# A minibinder on the face of a four-helix bundle

The surface covered by this 67-residue minibinder lay mostly along the helices of a four-helix bundle protein from Arenibacter. It combined aliphatic and aromatic side chains with positively charged arginines and lysine, bordered by loops.

Target sequence: MAKVERFEDLVIWQLAREICNKVHQIFETTSLGSNYALRNQMDKSSGSIMDNISEGFERNGNREFIQFLRIAKASCGELRSQLYRVLDRNHINRSSFEVLYELVLLESKKKSAPLLVTCPDQSTRGQNSTNNNLEH

Starting binder: EEPDFSKLSEEDKEDLREIAELVYDIADMLGISIYAFKDAVREYLSSIEEKAMFDIYFEEVVRERQQ

A model of the two together, with the target as the first chain:
């Protein structure tokens, strides 16, 4: 079986690339495109996520992989902080911020499974109450 | 084709646990599928012991974070 040697074939790289593309769309469609300092910081942070994931896979060592994943995680935090600055500077409205924030921090729309098999009701029944309200 | 976890040092296990935590945290922070990222990382790991231990740790991390 051939090892994955092209990082372009890695699902995780493709997901990181999608995030970078969505961030760049904001540069093209909002006044953030004219805030060059913040735009450049966000370009670096989002690109760093993508690049460190790919570089970690190219190195083929678990200790090196951890090193690059730590950098990718830090870059995620930077991008999240920068998104709040985009909102605070009024480059996007709150509605657009929430969409972008969800796209950057949201689990992928990984649905698909017939997850209602054990539930007699076909719908989610008006929002499952949170299952974390127990003591802990 | 049974994993033999005695082939993994304690340091190997600590590394695999950290990889599982990073995988979950990155995917969660970015809003991408934790299982898509997990599967990609699982493919990266080189031995059946590493893959199996990573699977175990990843499910532990999921339980801890989503509790």
């Amino acid at each position: 079986m051939a090892k994955v040697e092209r990082f372009e074939d890695l699902v995780i790289w493709q997901l990181a690339r999608e995030i970078c593309n969505k961030v760049h769309q904001i540069f093209e469609t909002t006044s953030l495109g004219s805030n060059y300092a913040l735009r450049n910081q966000m370009d670096k942070s989002s690109g760093s996520i993508m690049d460190n994931i790919s570089e970690g896979f190219e190195r083929n060592g678990n200790r090196e992989f951890i090193q690059f994943l730590r950098i990718a995680k830090a870059s995620c935090g930077e991008l999240r902080s920068q998104l709040y600055r985009v909102l605070d500077r009024n480059h996007i409205n709150r509605s657009s911020f929430e969409v972008l924030y969800e796209l950057v921090l949201l689990e992928s729309k990984k649905k698909s499974a017939p997850l209602l098999v054990t539930c007699p009701d076909q719908s989610t029944r008006g929002q499952n109450s949170t299952n974390n309200n127990l003591e802990h | 084709e049974e994993p033999d976890f005695s082939k993994l040092s304690e340091e190997d296990k600590e590394d695999l646990r950290e990889i599982a935590e990073l995988v979950y945290d990155i995917a969660d922070m970015l809003g991408i599928s934790i299982y898509a990222f997990k599967d990609a990382v699982r493919e990266y790991l080189s031995s059946i012991e590493e893959k199996a231990m990573f699977d175990i740790y990843f499910e532990e991390v999921v339980r801890e974070r989503q509790q």

The binder's first helix ran along the target from Asn62 to Cys76, its second met target Ile12, Phe57 and Phe65, and its third reached target Asn62. All structures and binding outcomes here were computed, not measured.

## Round 1: D25Y

In the first helix, binder Asp25 formed a salt bridge with target Lys73. The substitution D25Y brought a large predicted loss against the starting design, the first incumbent. The variant could not be placed reliably, perhaps because tyrosine offered the lysine no opposite charge.

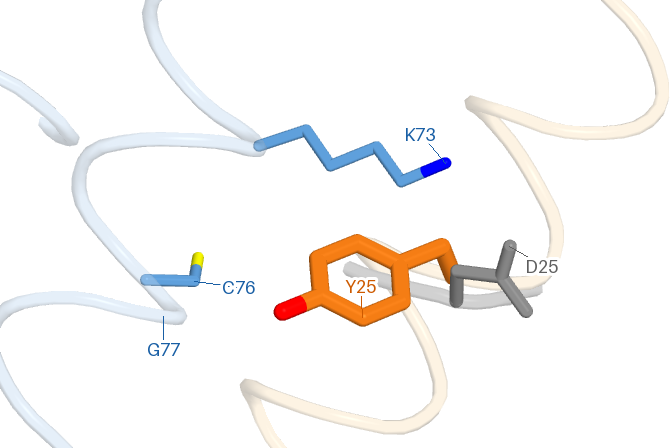
D25Y is shown with the old side chain in gray, the new in orange, and target Lys73, Cys76 and Gly77 in blue. These views use one predicted model apiece and draw its polar contacts as dashes; only those that persist from model to model count as bonds in the text.

## Round 2: I34V/A36E/Y44R

In the second helix, binder Ile34 and Ala36 had no consistent target contact, while Tyr44 lay against target Phe57 and Phe65 and hydrogen-bonded to the Gly61 backbone. Predicted binding improved with I34V/A36E/Y44R, which became the incumbent.

Arg44 touched target Phe65 and hydrogen-bonded to the Arg59 backbone, Glu36 grazed target Val11, and Val34 remained unengaged. Binder Glu11 also gained a salt bridge with target Arg63. No single substitution could be credited.

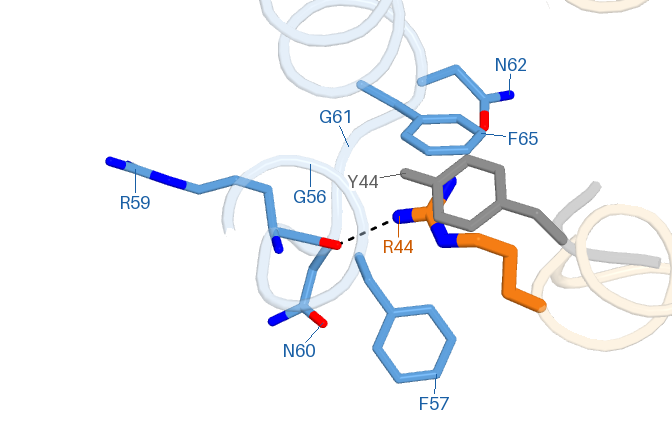
Y44R is shown beside target Phe57, Arg59, Gly61 and Phe65.

## Round 3: E18R

Binder Glu18 rested on target Ile66 and paired with Arg70. Reversing its charge left predicted binding essentially unchanged, and the incumbent stayed. Arg18 still touched Ile66 but sat near the like charge of Arg70, and binder Glu11 lost its salt bridge. Charge pairing at position 18 therefore seemed dispensable.

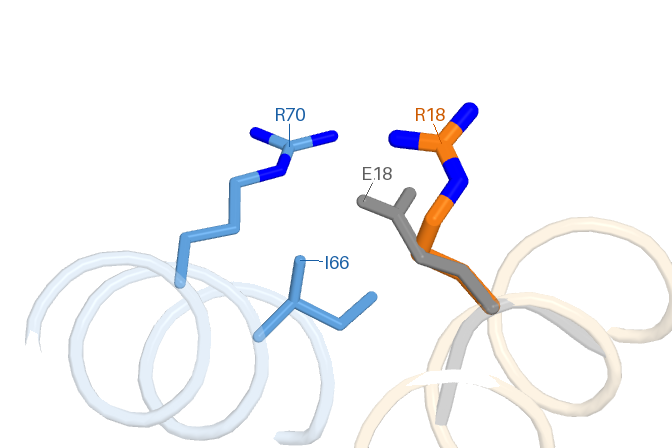
E18R appears with target Ile66 and Arg70, the old binder superimposed on the new pose.

## Round 4: E18M/I19L/S33K

This round replaced binder Glu18, the partner of target Ile66 and Arg70; Ile19, which touched target Asn62, Phe65 and Ile66; and Ser33, an unengaged loop residue. The predicted effect was strongly negative.

Met18 kept Ile66 without the salt bridge, Leu19 lost Asn62, and Lys33 found no partner. Target Lys73 touched binder Met29 instead of Leu22. Altered branching at position 19 may have spoiled the fit, but its effect was not isolated.

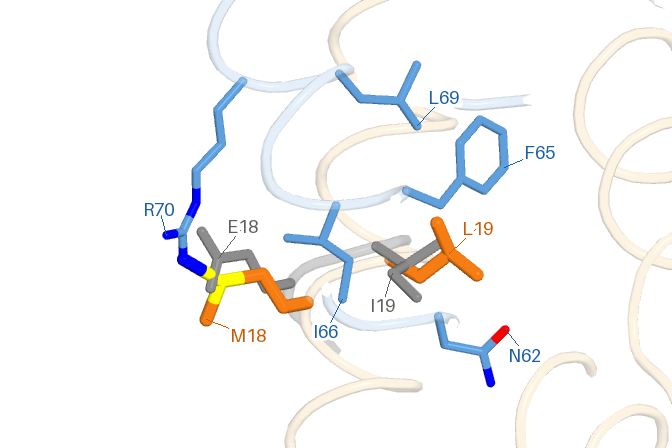
E18M/I19L is drawn with target Asn62, Phe65, Ile66 and Arg70.

## Round 5: E18D

E18D shortened the binder's acidic side chain facing target Ile66 and Arg70. Predicted binding was reduced. Asp18 kept both the packing and the salt bridge, and binder Met29 gained target Lys73, so the contacts did not explain the loss. Since arginine had been tolerated, length may have mattered more than charge.

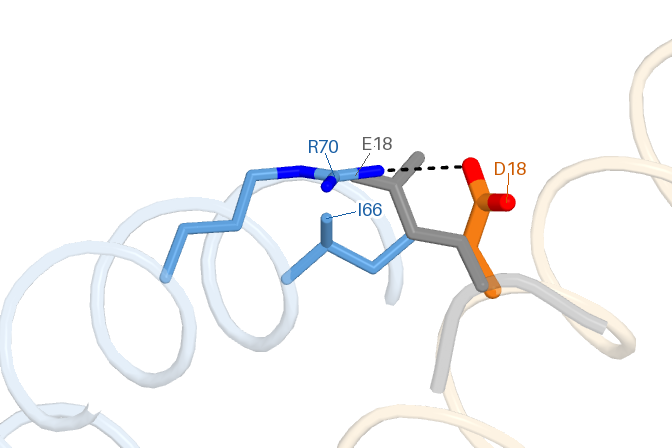
E18D is shown next to target Ile66 and Arg70.

## Round 6: M29Q

Binder Met29, near the end of the first helix, lay against target Cys76. Glutamine there produced a predicted loss. Gln29 made a backbone-to-backbone hydrogen bond with target Leu105, and binder Ile32 gained target Val11, but position 29 no longer packed against Cys76. A polar amide probably suited that spot less well than a hydrophobic thioether.

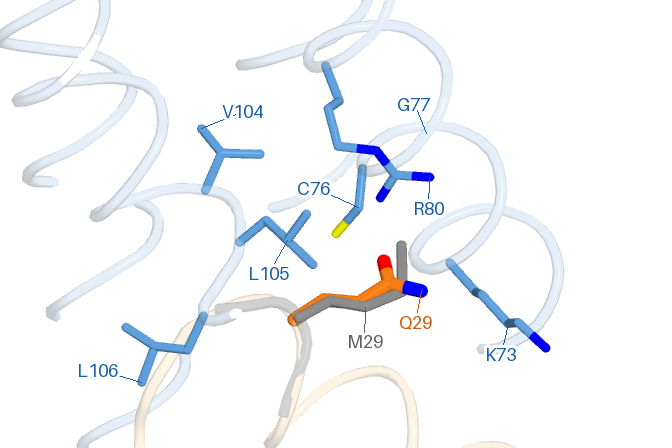
M29Q appears among target Lys73, Cys76, Val104 and Leu105.

## Round 7: L22Y

Binder Leu22 sat among target Ile66, Leu69, Arg70 and Lys73. With tyrosine in its place, predicted binding was sharply reduced. Tyr22 touched the same residues, and binder Met29 gained Lys73, leaving no obvious cause among the contacts. The larger, rigid ring may have fitted poorly.

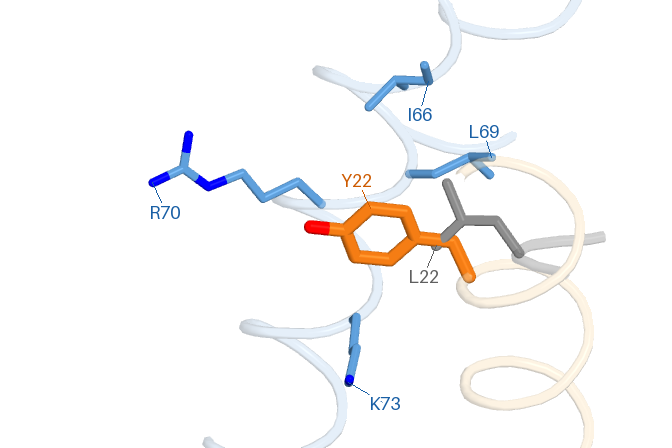
L22Y is drawn with target Ile66, Leu69, Arg70 and Lys73.

## Round 8: I19A/D28E/F54L

Binder Ile19 contacted target Asn62, Phe65 and Ile66, Asp28 brushed target Leu106, Glu107 and Ser108, and Phe54, in the third helix, had no regular target partner. A large predicted loss followed I19A/D28E/F54L, and no dependable complex emerged. Alanine may have removed needed packing, or Leu54 disturbed the binder's fold, but the substitutions could not be separated.

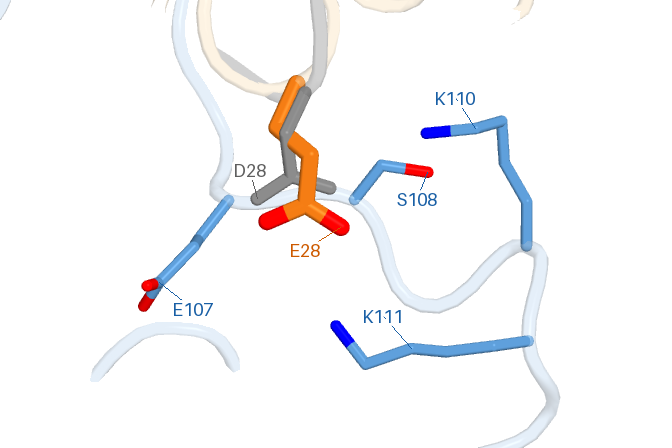
D28E appears near target Glu107, Ser108, Lys110 and Lys111, the variant superimposed on the earlier pose.

## Round 9: D25K

D25K reversed the charge of binder Asp25, still paired with target Lys73. Predicted binding fell steeply, and the binder's placement became uncertain. Repulsion between lysines was plausible, although the tyrosine result suggested that losing the carboxylate was costly in itself.

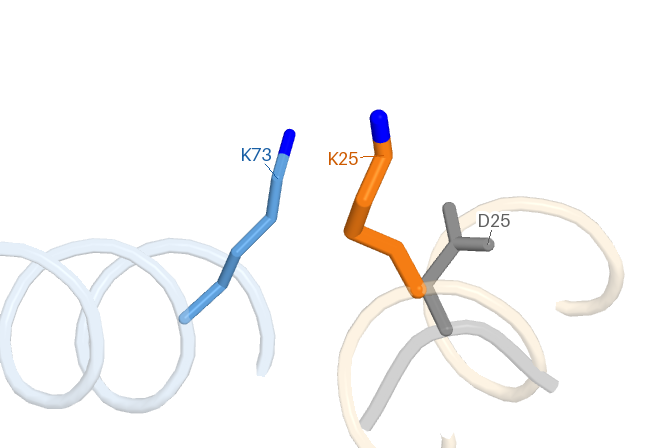
D25K is shown beside target Lys73.

## Round 10: D15L/D28E/R44H

Binder Asp15 touched target Ile66 and formed a salt bridge with Arg63. Asp28 skimmed the target around Glu107, and Arg44 engaged target Phe65 and the Arg59 backbone. Together, D15L/D28E/R44H had a strongly negative predicted effect and yielded no trustworthy pose. Removing the acid or shortening position 44 might have been responsible, though D28E could not be excluded.

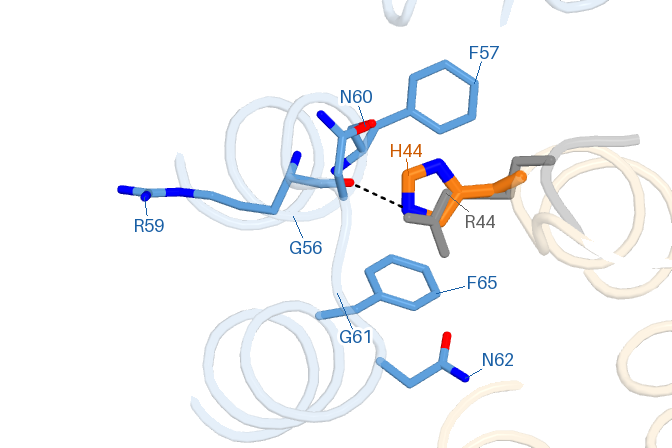
R44H is drawn with target Phe57, Arg59 and Phe65.

## Round 11: E50D

From the third helix, binder Glu50 hydrogen-bonded to target Asn62. Shortening it to aspartate gave a predicted gain and a new incumbent. Asp50 kept that bond, so the contacts alone offered no explanation; a less flexible side chain may have held it more easily.

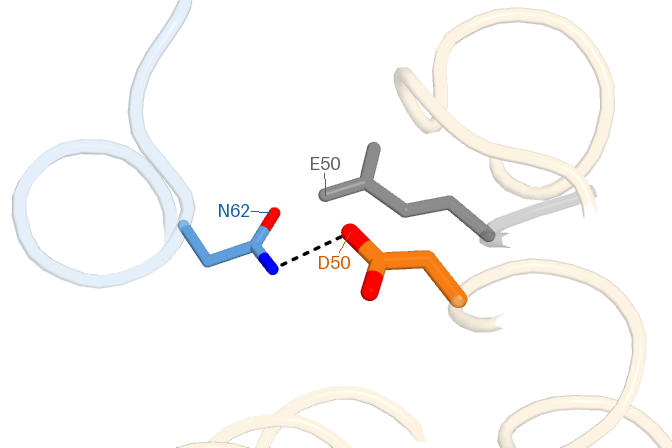
E50D appears next to target Asn62.

## Round 12: L45I

Binder Leu45, in a loop, made only glancing contact with target Asn62. L45I was about neutral for predicted binding and was not retained. Ile45 had no persistent target contact, suggesting that this position contributed little directly.

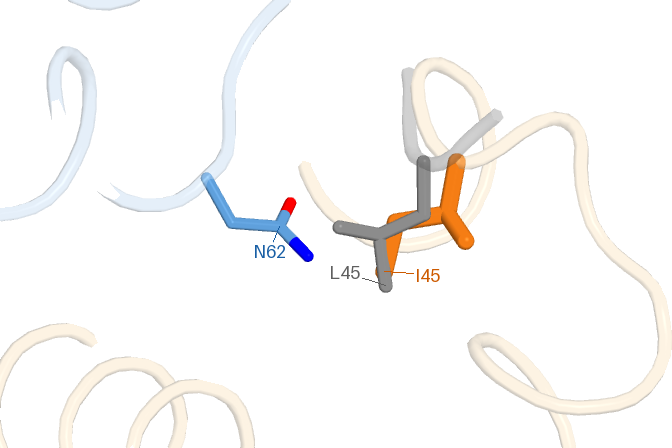
L45I is shown with target Asn62.

## Round 13: E18N/L30R/A40S

Binder Glu18 met target Ile66 and Arg70, Leu30 nestled against target Ile12 and Cys76, and Ala40 grazed target Val4 and Leu10. E18N/L30R/A40S greatly reduced predicted binding, leaving no reliable arrangement to inspect. Arginine in the hydrophobic site of Leu30 was a likely but unproven cause, and shortening position 18 may have added to it.

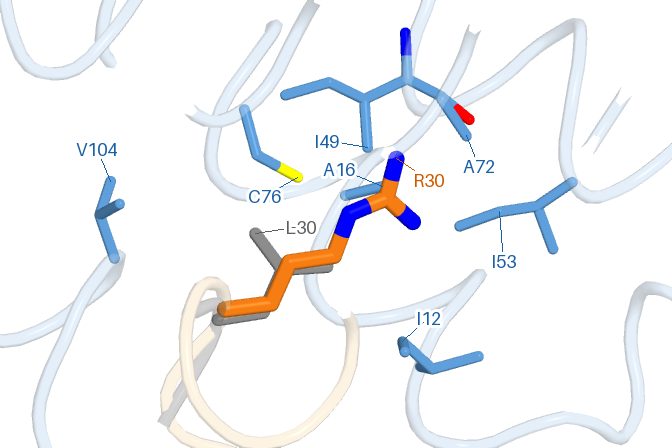
L30R appears among target Ile12, Ile49, Cys76 and Val104, the variant superimposed on the earlier pose.

## Round 14: I26L

Binder Ile26 lay against target Leu69 and Lys73. Its isomer leucine improved predicted binding and was carried forward. Leu26 kept both neighbors and also reached target Ala72, probably because branching farther from the backbone filled the space better.

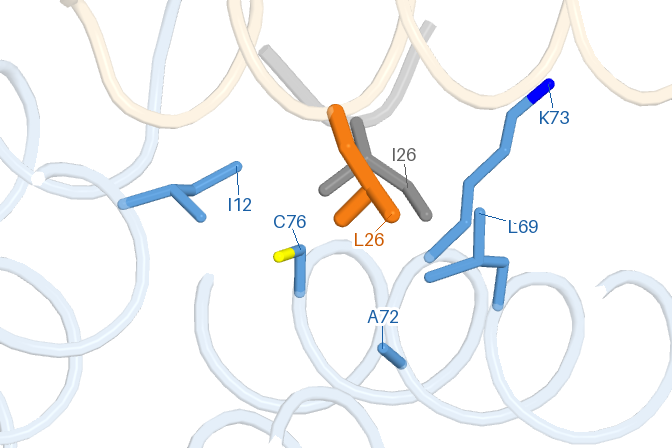
I26L is drawn with target Leu69, Ala72 and Lys73.

## Round 15: L26I/V34I/E36A

These substitutions restored starting residues. In the incumbent, Leu26 touched target Leu69, Ala72 and Lys73, Val34 was unengaged, and Glu36 now rested on target Val11. The predicted loss was large.

Ile26 exchanged target Ala72 for Ile12, Ala36 lost Val11, and Ile34 found no partner, although binder Glu11 again paired with target Arg63. The loss exceeded the gain from I26L, hinting that position 34, position 36 or both also mattered.

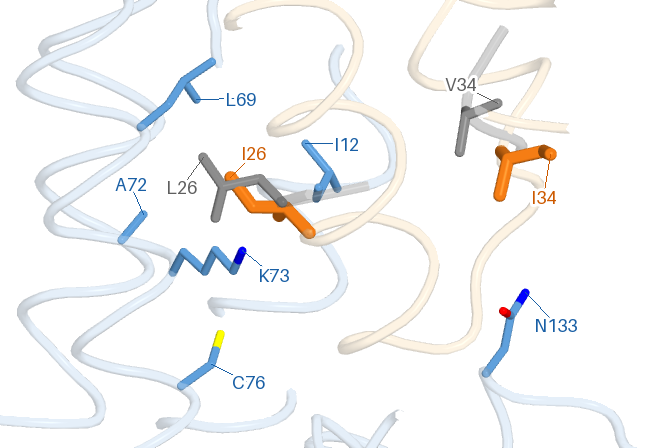
L26I/V34I is shown with target Ile12, Leu69, Ala72 and Lys73.

## Round 16: R44V

Binder Arg44 lay across target Phe57 and Phe65 while hydrogen-bonding to the Arg59 backbone. The predicted effect of valine was negative. Val44 kept both aromatic contacts but lost the hydrogen bond. Tyrosine and arginine had each reached the target backbone, so a long side chain ending in a donor seemed useful.

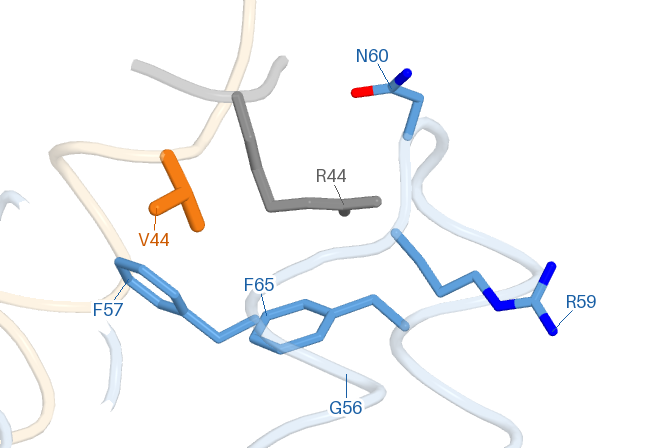
R44V appears beside target Phe57, Arg59 and Phe65.

## What the predictions favored

The best design was the incumbent from round 14, carrying I26L/I34V/A36E/Y44R/E50D. It showed a large predicted gain over the start, with a confidently modelled interface.

Final binder: EEPDFSKLSEEDKEDLREIAELVYDLADMLGISVYEFKDAVRERLSSIEDKAMFDIYFEEVVRERQQ

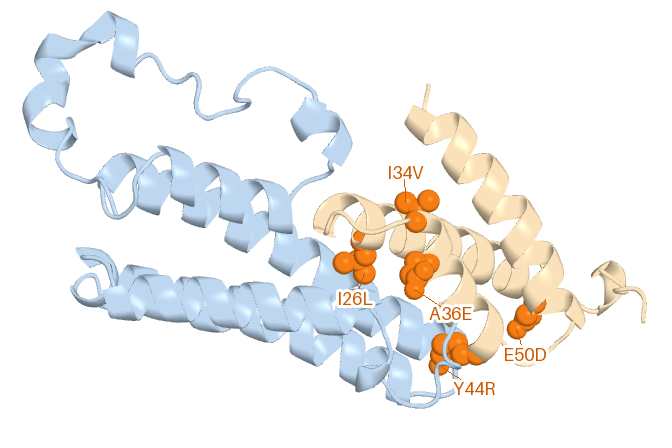
The final complex is shown with the target in pale blue, the binder in pale orange, and side chains that differ from the start as orange spheres.

The predictions favored a hydrophobic stripe on the binder's first helix, with Ile19, Leu22, Leu26, Met29 and Leu30 covering the target from Phe65 to Cys76 and extending to Ile12. Leucine was preferred to isoleucine at position 26, and methionine to glutamine at 29. Binder Ile32, Phe37 and Val41 added packing but were never varied.

Acidic residues flanked the stripe. Binder Asp25, opposite target Lys73, had the clearest support, whereas Asp15, opposite target Arg63, was never changed alone. Position 18 accepted glutamate or arginine better than aspartate. Beyond that helix, the predictions favored arginine over valine at 44 and aspartate over glutamate at 50, while Val34 and Glu36 were supported only in combination.

For predicted binding, the changes to avoid were losing the acid at 25, placing tyrosine at 22, shortening 18 or 44, and making 29 polar. Combined substitutions also cautioned, less directly, against reshaping Ile19 or putting a charge at 30.